Side-chain replacements in a nanobody against a 2Fe-2S ferredoxin

The target, a 2Fe-2S ferredoxin from Alteromonadaceae: MTIIKYVDAENNVTEVEAETGESIMSLAVNNMVDGIVGECGGAQACATCHCYLDNKYAKHFSEMSEMEEAMLESAPQRTETSRLSCQLMLKDDTPDIEVSLPSSQY

The starting nanobody: QVQLQESGGGLVEAGGSLRLSCLGSGLVDSLYMEGWFRQAPGKEREFVASIMISDGSTNYADSVKGRFTISRDNAKNTVYLQMSSLKPEDTAVYYCAGLRLGARKVWGQGTQVTVSS

Predicted complex (target, then binder):
């Protein structure tokens, strides 16, 4: 089974079993993981599902769309590894993934 | 300053039903999500069910899908867990939890549920 690790800004790790067809955001929200809000429900109308995805995992997910990039410009603490977790879709062949969470979504 | 208090735990025969309640007090408007976790002796605390306060959407652990139902009475600031078709492996301390913006999860004190065979 695939495990998704959410590492918060204080280095606390939360592990959740992946479900195919869920996004990294929806999995976190559905399992009450601290630090991901998803205020717009994944509609790319907010940036409250901001996370950091190391480049070594990038090949397992689709490239950032123009809409995602535009929303990330409003995200606090944006870096080169920033993604909206609602856009990171889990598949049957997705390996174990680790994402880091910013200290604030606002 | 959010306090959560569980009630409704007890002893029940396998196949039976039980309803847990979680009353919120204090700064309850700071919560955006509530849910239930459980912890059996010698095991880690595990997720059971959650409800999003804004739209009422719910999620369940696979082990309880079809048997447990989470609901919320917004006027009473109370979350319920209706448990049906209970099994001995459901035996645990059940904890209410709430998510707040910018703070760690708030926890209740727990209520014991024991399912006898």
């Amino acid at each position: 089974m695939t495990i998704i690790k959410y590492v918060d800004a204080e280095n606390n790790v939360t592990e959740v079993e992946a479900e195919t067809g869920e996004s990294i955001m929806s999995l976190a929200v559905n399992n009450m993981v601290d630090g991901i809000v998803g205020e717009c429900g994944g509609a790319q109308a907010c940036a409250t599902c901001h996370c950091y995805l190391d480049n070594k995992y990038a090949k397992h997910f689709s490239e950032m769309s123009e809409m995602e990039e535009a929303m990330l410009e409003s995200a606090p603490q944006r870096t080169e590894t920033s993604r909206l977790s609602c856009q990171l879709m889990l598949k049957d062949d997705t390996p174990d993934i680790e994402v880091s969470l910013p200290s604030s979504q606002y | 300053q959010v306090q959560l208090q569980e009630s409704g735990g007890g002893l029940v025969e396998a196949g039976g039903s039980l309803r847990l309640s979680c009353l919120g007090s204090g700064l309850v408007d700071s919560l955006y999500m509530e849910g239930w976790f459980r912890q059996a002796p010698g095991k880690e605390r595990e997720f059971v069910a959650s409800i999003m306060i804004s739209d009422g959407s719910t999620n369940y652990a696979d082990s309880v899908k079809g048997r447990f139902t989470i609901s919320r009475d917004n006027a009473k600031n109370t979350v319920y867990l209706q448990m049906s078709s209970l099994k001995p492996e459901d035996t645990a301390v059940y904890y209410c939890a709430g998510l707040r913006l910018g703070a760690r999860k708030v926890w209740g004190q727990g209520t014991q549920v024991t399912v006898s065979s």

The site combines a helical patch of the target (Val29, Asn30, Asn31) with loop residues including Met32, Asp34, Val37 and Tyr106. At the start, the nanobody's Met33, Phe37, Phe47, Ser50 and Leu99 surround target Met32, its CDR2 hydrogen-bonds to the backbone of target Asn30, and its CDR3 reaches target Glu10, Asp34, Val37 and Tyr106. Numbering is sequential along each chain, with no antibody scheme.

All structures and binding outcomes here are computer predictions, not measurements. Each design is built on and compared with the reference, meaning the best design so far. Replacements always refer to the nanobody.

With Leu99→Ser/Ala103→Glu in CDR3, predicted binding is stronger. Leu99 lies against target Met32, whereas the smaller serine only grazes it. Ala103 has no steady partner, and the glutamate merely brushes target Asp34. Nanobody Lys105 gains a contact with Met32, while Phe47 loses one with target Asn30. Less bulk at 99 may let the loop settle differently, but neither replacement can be credited alone. Both go into the reference.

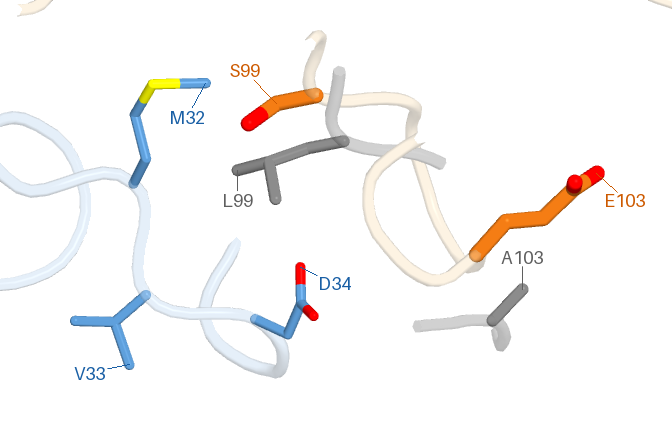
Leu99→Ser/Ala103→Glu near target Met32, Val33 and Asp34, with old side chains gray, new ones orange and target residues blue. In every panel, a dashed line is a polar contact in that particular model; the text goes by what most predictions agree on, which may be fewer bonds.

Ser99→Ala/Lys105→Arg makes predicted binding much weaker, and no reliable bound arrangement emerges. In the reference, Ser99 hardly meets the target, but Lys105 rests on target Met32, hydrogen-bonds to its backbone, and holds target Asp34 by a salt bridge and a backbone hydrogen bond. Arginine keeps the charge, yet its broad, flat tip may not fit there. The alanine could also contribute, and both are dropped.

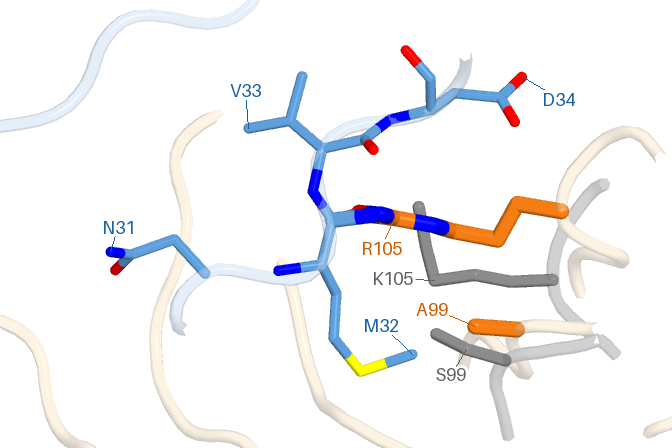
Lys105→Arg/Ser99→Ala beside target Asn31, Met32, Val33 and Asp34.

Gly98→Arg ranks lower and is discarded. This glycine, at the base of CDR3, sits just within reach of target Met32. The arginine variant cannot be placed with confidence, so crowding by the long, charged side chain is only a plausible explanation.

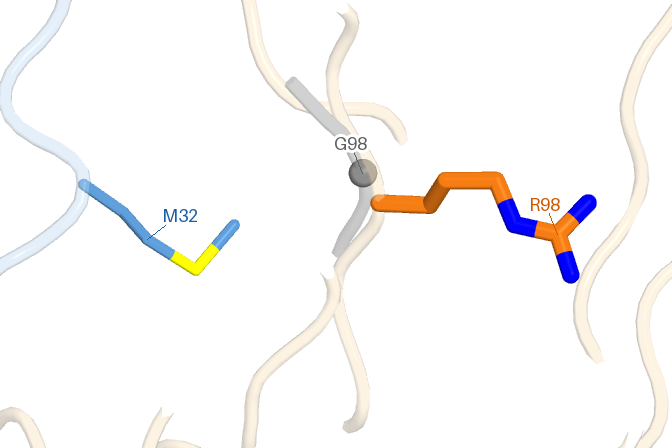
Gly98→Arg next to target Met32.

For Asn59→His in CDR2, predicted binding is improved. Both side chains lie against target Asn30, but histidine adds a hydrogen bond to target Glu19. Its ring can donate a hydrogen to a carboxylate, and that extra link probably accounts for the gain. His59 joins the reference.

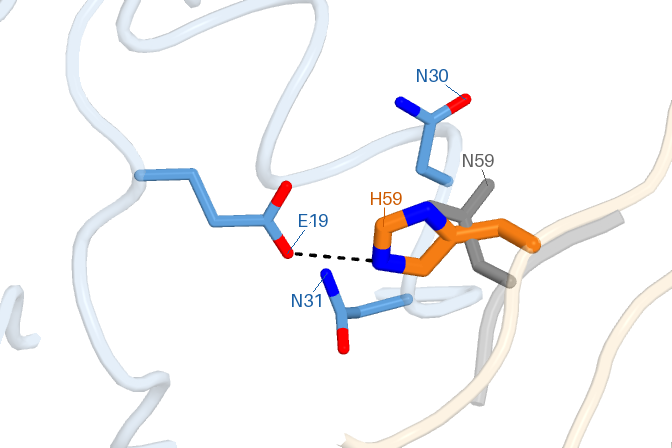
Asn59→His with target Glu19, Asn30 and Asn31.

Glu34→Tyr in CDR1 leaves predicted binding about the same. Glutamate and tyrosine both make only glancing contact with target Met32, so the aromatic ring finds little to do. Nanobody Arg104 loses a salt bridge with target Asp8 at no evident cost. The reference keeps Glu34.

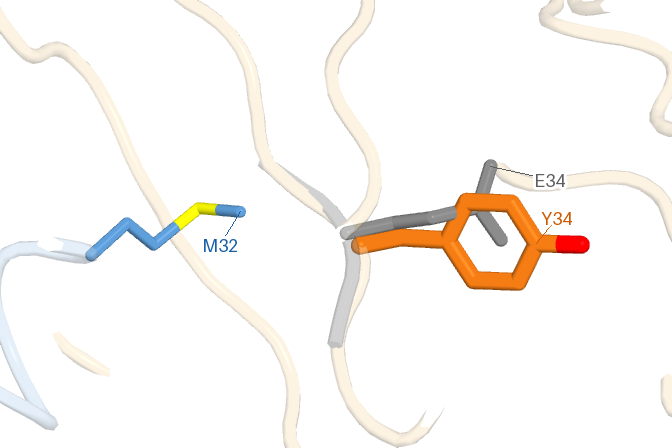
Glu34→Tyr near target Met32.

With Glu34→Met, predicted binding is essentially unchanged. The flexible, hydrophobic side chain also just skims target Met32. Since acidic, aromatic and greasy residues fare alike, this position seems peripheral to the interface. Glu34 stays.

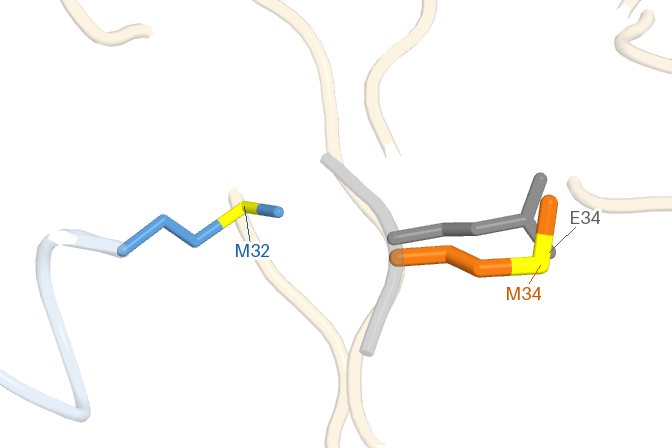
Glu34→Met near target Met32.

Ser50→Leu in CDR2 ranks far lower, with no trustworthy model of the complex. Ser50 hydrogen-bonds to the backbone of target Asn30 while sitting against target Met32. Leucine has no hydroxyl for that bond and needs more room, so it probably disrupts a close polar fit. The serine is retained.

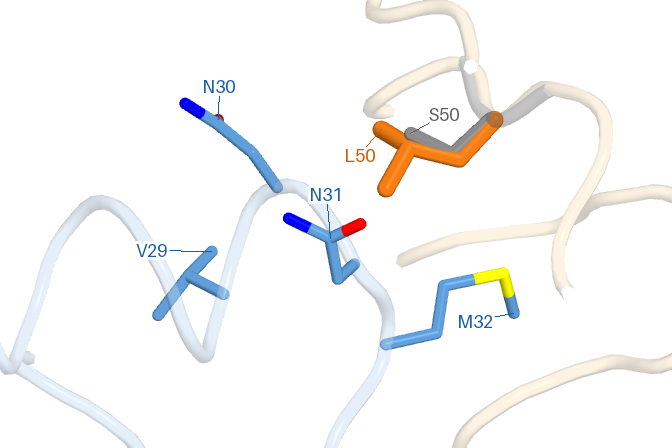
Ser50→Leu, laid onto the earlier design's pose, with target Val29, Asn30, Asn31 and Met32.

Gly102→Arg in CDR3 gives stronger predicted binding. The glycine has no consistent contact, while arginine lies against target Tyr106, an aromatic partner well suited to its long chain and flat cationic group. Nanobody Arg104 and Lys105 also gain packing against target Asp34, although the salt bridge from Arg104 to target Asp8 is lost. Added positive charge may help on this acidic surface too. Arg102 is carried forward.

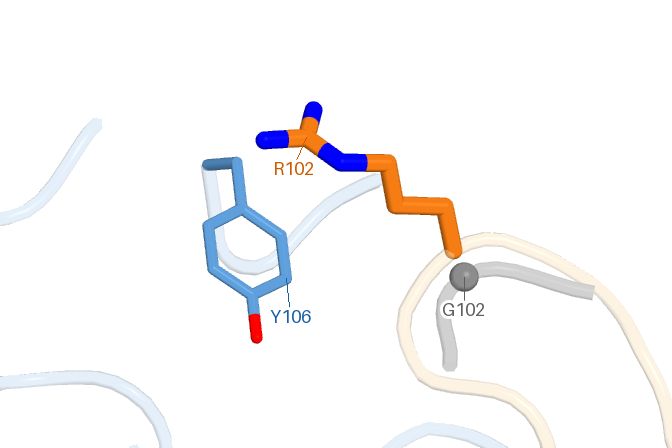
Gly102→Arg with target Tyr106.

After Tyr32→Phe/Lys105→Arg, predicted binding is sharply reduced and the nanobody's placement becomes uncertain. Tyr32, in CDR1, only brushes target Ile36 and Val37 in the reference, whereas Lys105 is closely engaged with target Met32 and Asp34. Both designs containing Arg105 fall steeply, which casts suspicion on it, though it is not tested alone. The reference stands.

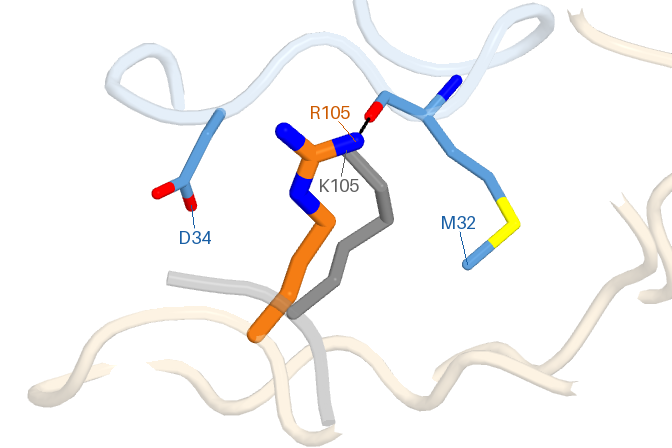
Lys105→Arg beside target Met32 and Asp34.

Tyr32→Phe/Leu101→Lys ranks higher. Phe32 remains a light contact, near target Val29, Ile36 and Val37. In CDR3, Leu101 sits against target Glu39 with no way to answer its charge. Lysine forms a salt bridge with Glu39 and also lays its chain along target Val37 and Tyr106. Nanobody Met33 picks up a contact with target Asn30. The lysine looks the likelier source of the gain, although the two replacements are not separated, and both are kept. Phe32 is evidently tolerable here, which adds to the suspicion on Arg105.

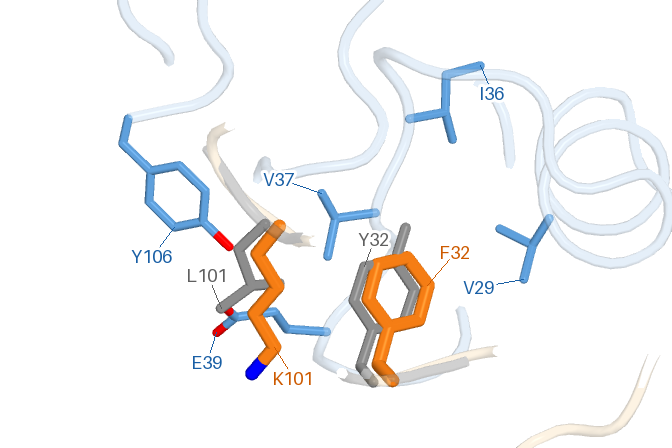
Leu101→Lys/Tyr32→Phe with target Val29, Ile36, Val37, Glu39 and Tyr106.

Reverting two positions with Lys101→Leu/Glu103→Ala leaves predicted binding far weaker. Leucine cannot form the salt bridge to target Glu39, and its contacts with that residue, Val37 and Tyr106 become faint. Ala103 gives up a marginal contact with target Asp34, and nanobody Met33 leaves target Asn30. The visible loss is mostly at 101, but a contribution from 103 cannot be excluded. Neither reversal is adopted.

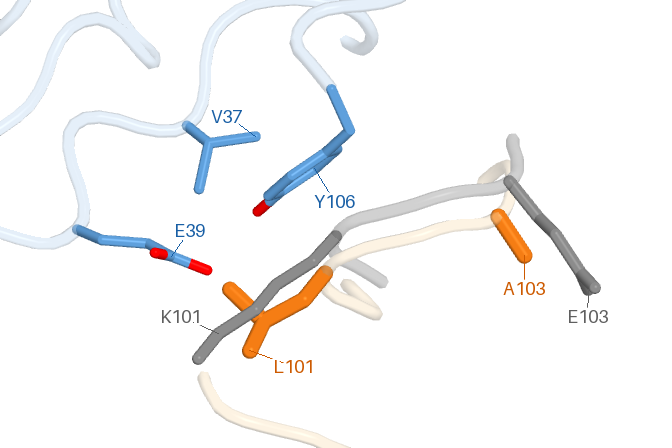
Lys101→Leu/Glu103→Ala with target Val37, Glu39 and Tyr106.

Predicted binding with Met52→Arg in CDR2 is improved. Old and new side chains both just graze target Val29, and nanobody Met33 loses its contact with target Asn30, so the contacts do not explain the gain. Longer-range attraction to the acidic target is one possibility. Arg52 enters the reference.

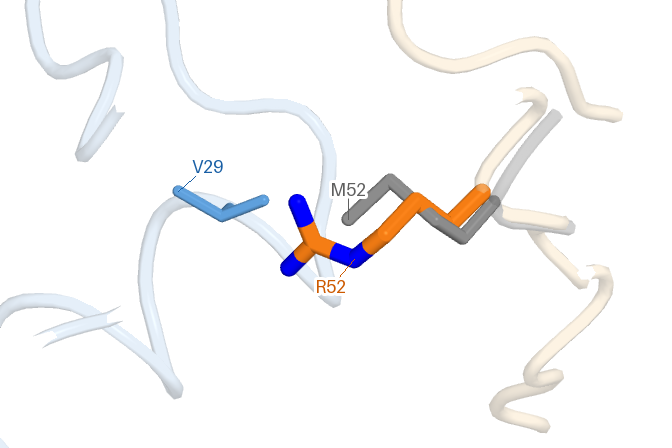
Met52→Arg near target Val29.

His59→Asn/Lys101→Ile ranks much lower. Asn59 keeps its place against target Asn30 and hydrogen-bonds to it, but the bond to target Glu19 is gone. Ile101 still meets target Val37 and Tyr106 but cannot pair with Glu39, and nanobody Phe32 loses its packing on Val37. Links to both glutamates vanish together, so the cost cannot be divided between them. His59 and Lys101 remain.

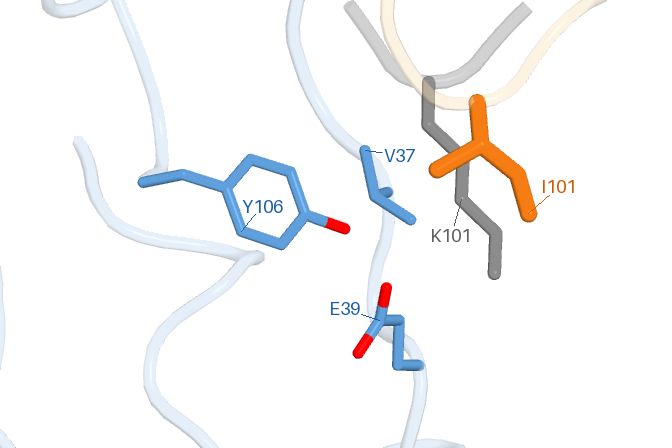
Lys101→Ile with target Val37, Glu39 and Tyr106.

His59→Gln on its own gives reduced predicted binding. Glutamine preserves the packing against target Asn30 but makes no hydrogen bond to target Glu19. Both amides tried here miss that bond and trail histidine, suggesting that the ring presents its donor in a more suitable position. The reference keeps histidine.

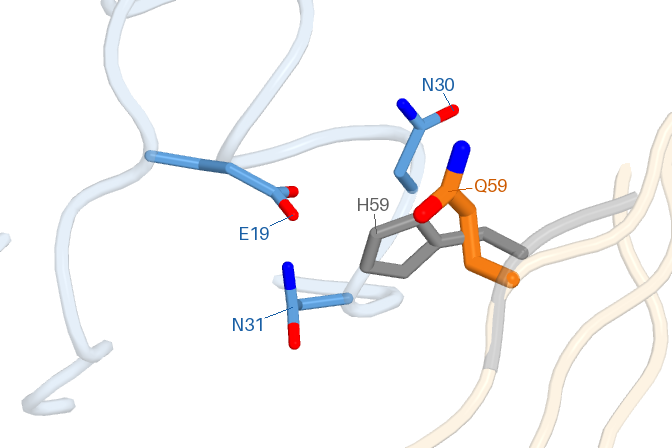
His59→Gln with target Glu19, Asn30 and Asn31.

With Phe32→Arg, predicted binding is much weaker. In the current reference the phenyl ring rests on target Val37, and arginine trades this for a hydrogen bond to the valine's backbone. Nanobody Met33 also loses its packing on target Val29, and Lys101 its packing on target Val37 and Glu39. A charged group apparently unsettles this hydrophobic patch and the contacts around it. Phe32 is retained.

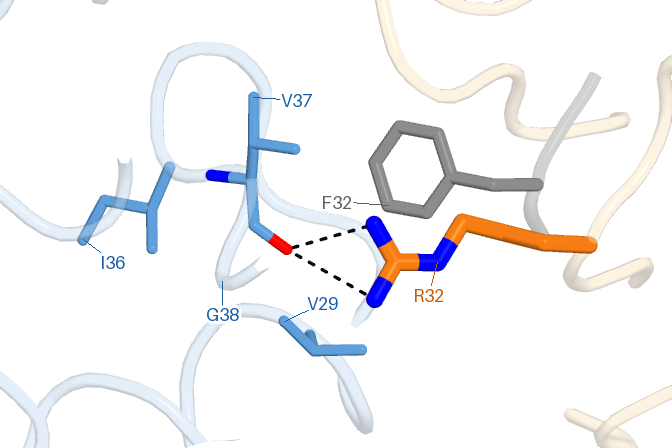
Phe32→Arg among target Val29, Ile36, Val37 and Gly38.

Ser99→Asn ranks about level with the reference. Where serine hardly reaches target Met32, asparagine packs against it and hydrogen-bonds to the backbone of target Met32 and Val33. Meanwhile, nanobody Arg104 loses packing on target Asp34, and Lys105 on Met32. The gains and losses may cancel, a reminder that new hydrogen bonds need not improve a design. Ser99 stays.

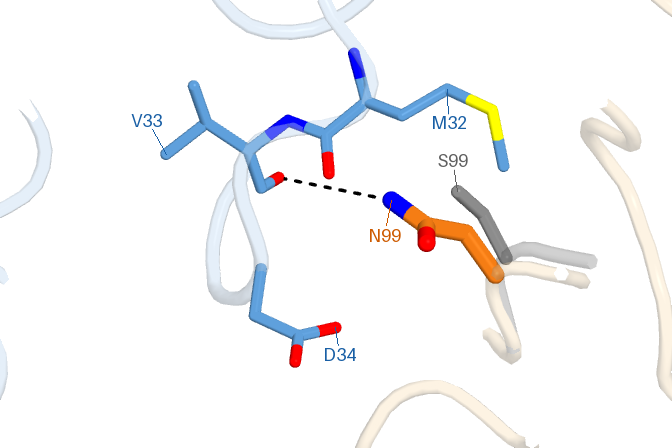
Ser99→Asn with target Met32, Val33 and Asp34.

For Met33→Leu/Arg102→Met, predicted binding is weaker. Leu33 in CDR1 contacts target Val29 and Met32 just as methionine does, and Met102 still lies on target Tyr106. Nanobody Lys101, however, loses its packing against target Glu39. With the direct partners unchanged, the cause is unclear: it could be the lost positive charge or the fit of the branched leucine. Both replacements are left out.

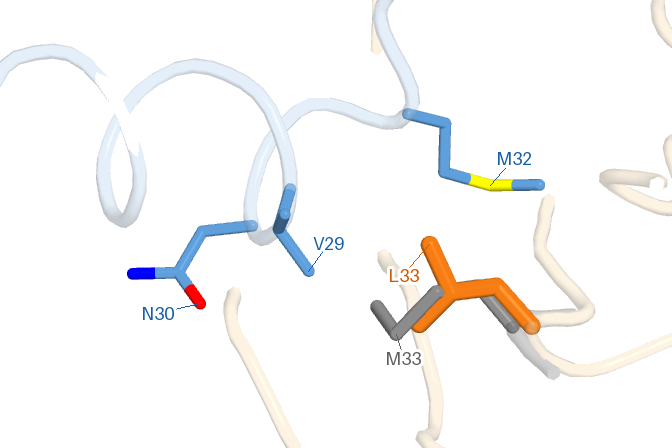
Met33→Leu with target Val29, Asn30 and Met32.

The best design overall carries Tyr32→Phe/Met52→Arg/Asn59→His/Leu99→Ser/Leu101→Lys/Gly102→Arg/Ala103→Glu. Its predicted binding is much stronger than that of the starting nanobody, and its interface is modelled with confidence.

Its sequence is: QVQLQESGGGLVEAGGSLRLSCLGSGLVDSLFMEGWFRQAPGKEREFVASIRISDGSTHYADSVKGRFTISRDNAKNTVYLQMSSLKPEDTAVYYCAGSRKRERKVWGQGTQVTVSS

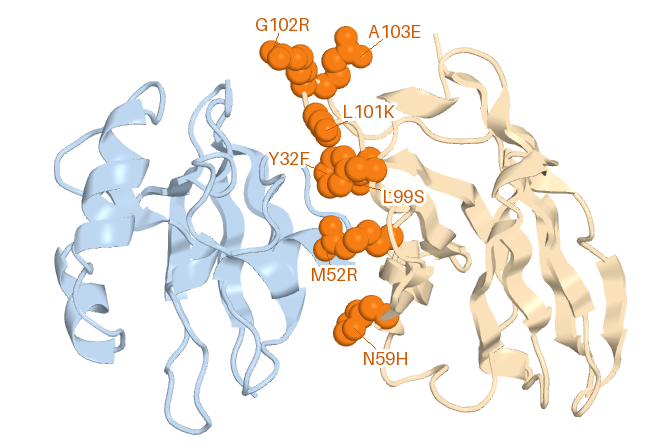
The whole final complex, with the target pale blue, the nanobody pale orange and the side chains that differ from the start as orange spheres.

The predictions favor a binder that fits closely around target Met32 and pairs with the acidic residues nearby. At the center, nanobody Met33 and Phe37 supply hydrophobic contact with Met32, Phe47 lies against target Asn31, and the small hydroxyl side chain of Ser50 reaches the backbone of target Asn30. Nanobody position 32 suits an aromatic ring against target Val37, and position 99 accepts serine or asparagine.

Around that center, the favored nanobody residues are His59 for target Glu19, Lys101 for Glu39, Arg102 for Tyr106, and Lys105 for Asp34 and the Met32 backbone. Nanobody Arg104 forms salt bridges with target Asp8 and Glu10 in the best design, though it is never varied. Arg52 helps without a clear contact, while position 34 makes little difference.

Positive charge is favored only in the right places. The predictions argue against arginine at nanobody positions 32 and 98, leucine at 50, and an amide in place of His59. On the less direct evidence of paired replacements, they also argue against a purely hydrophobic residue at 101 and against exchanging Lys105 for arginine.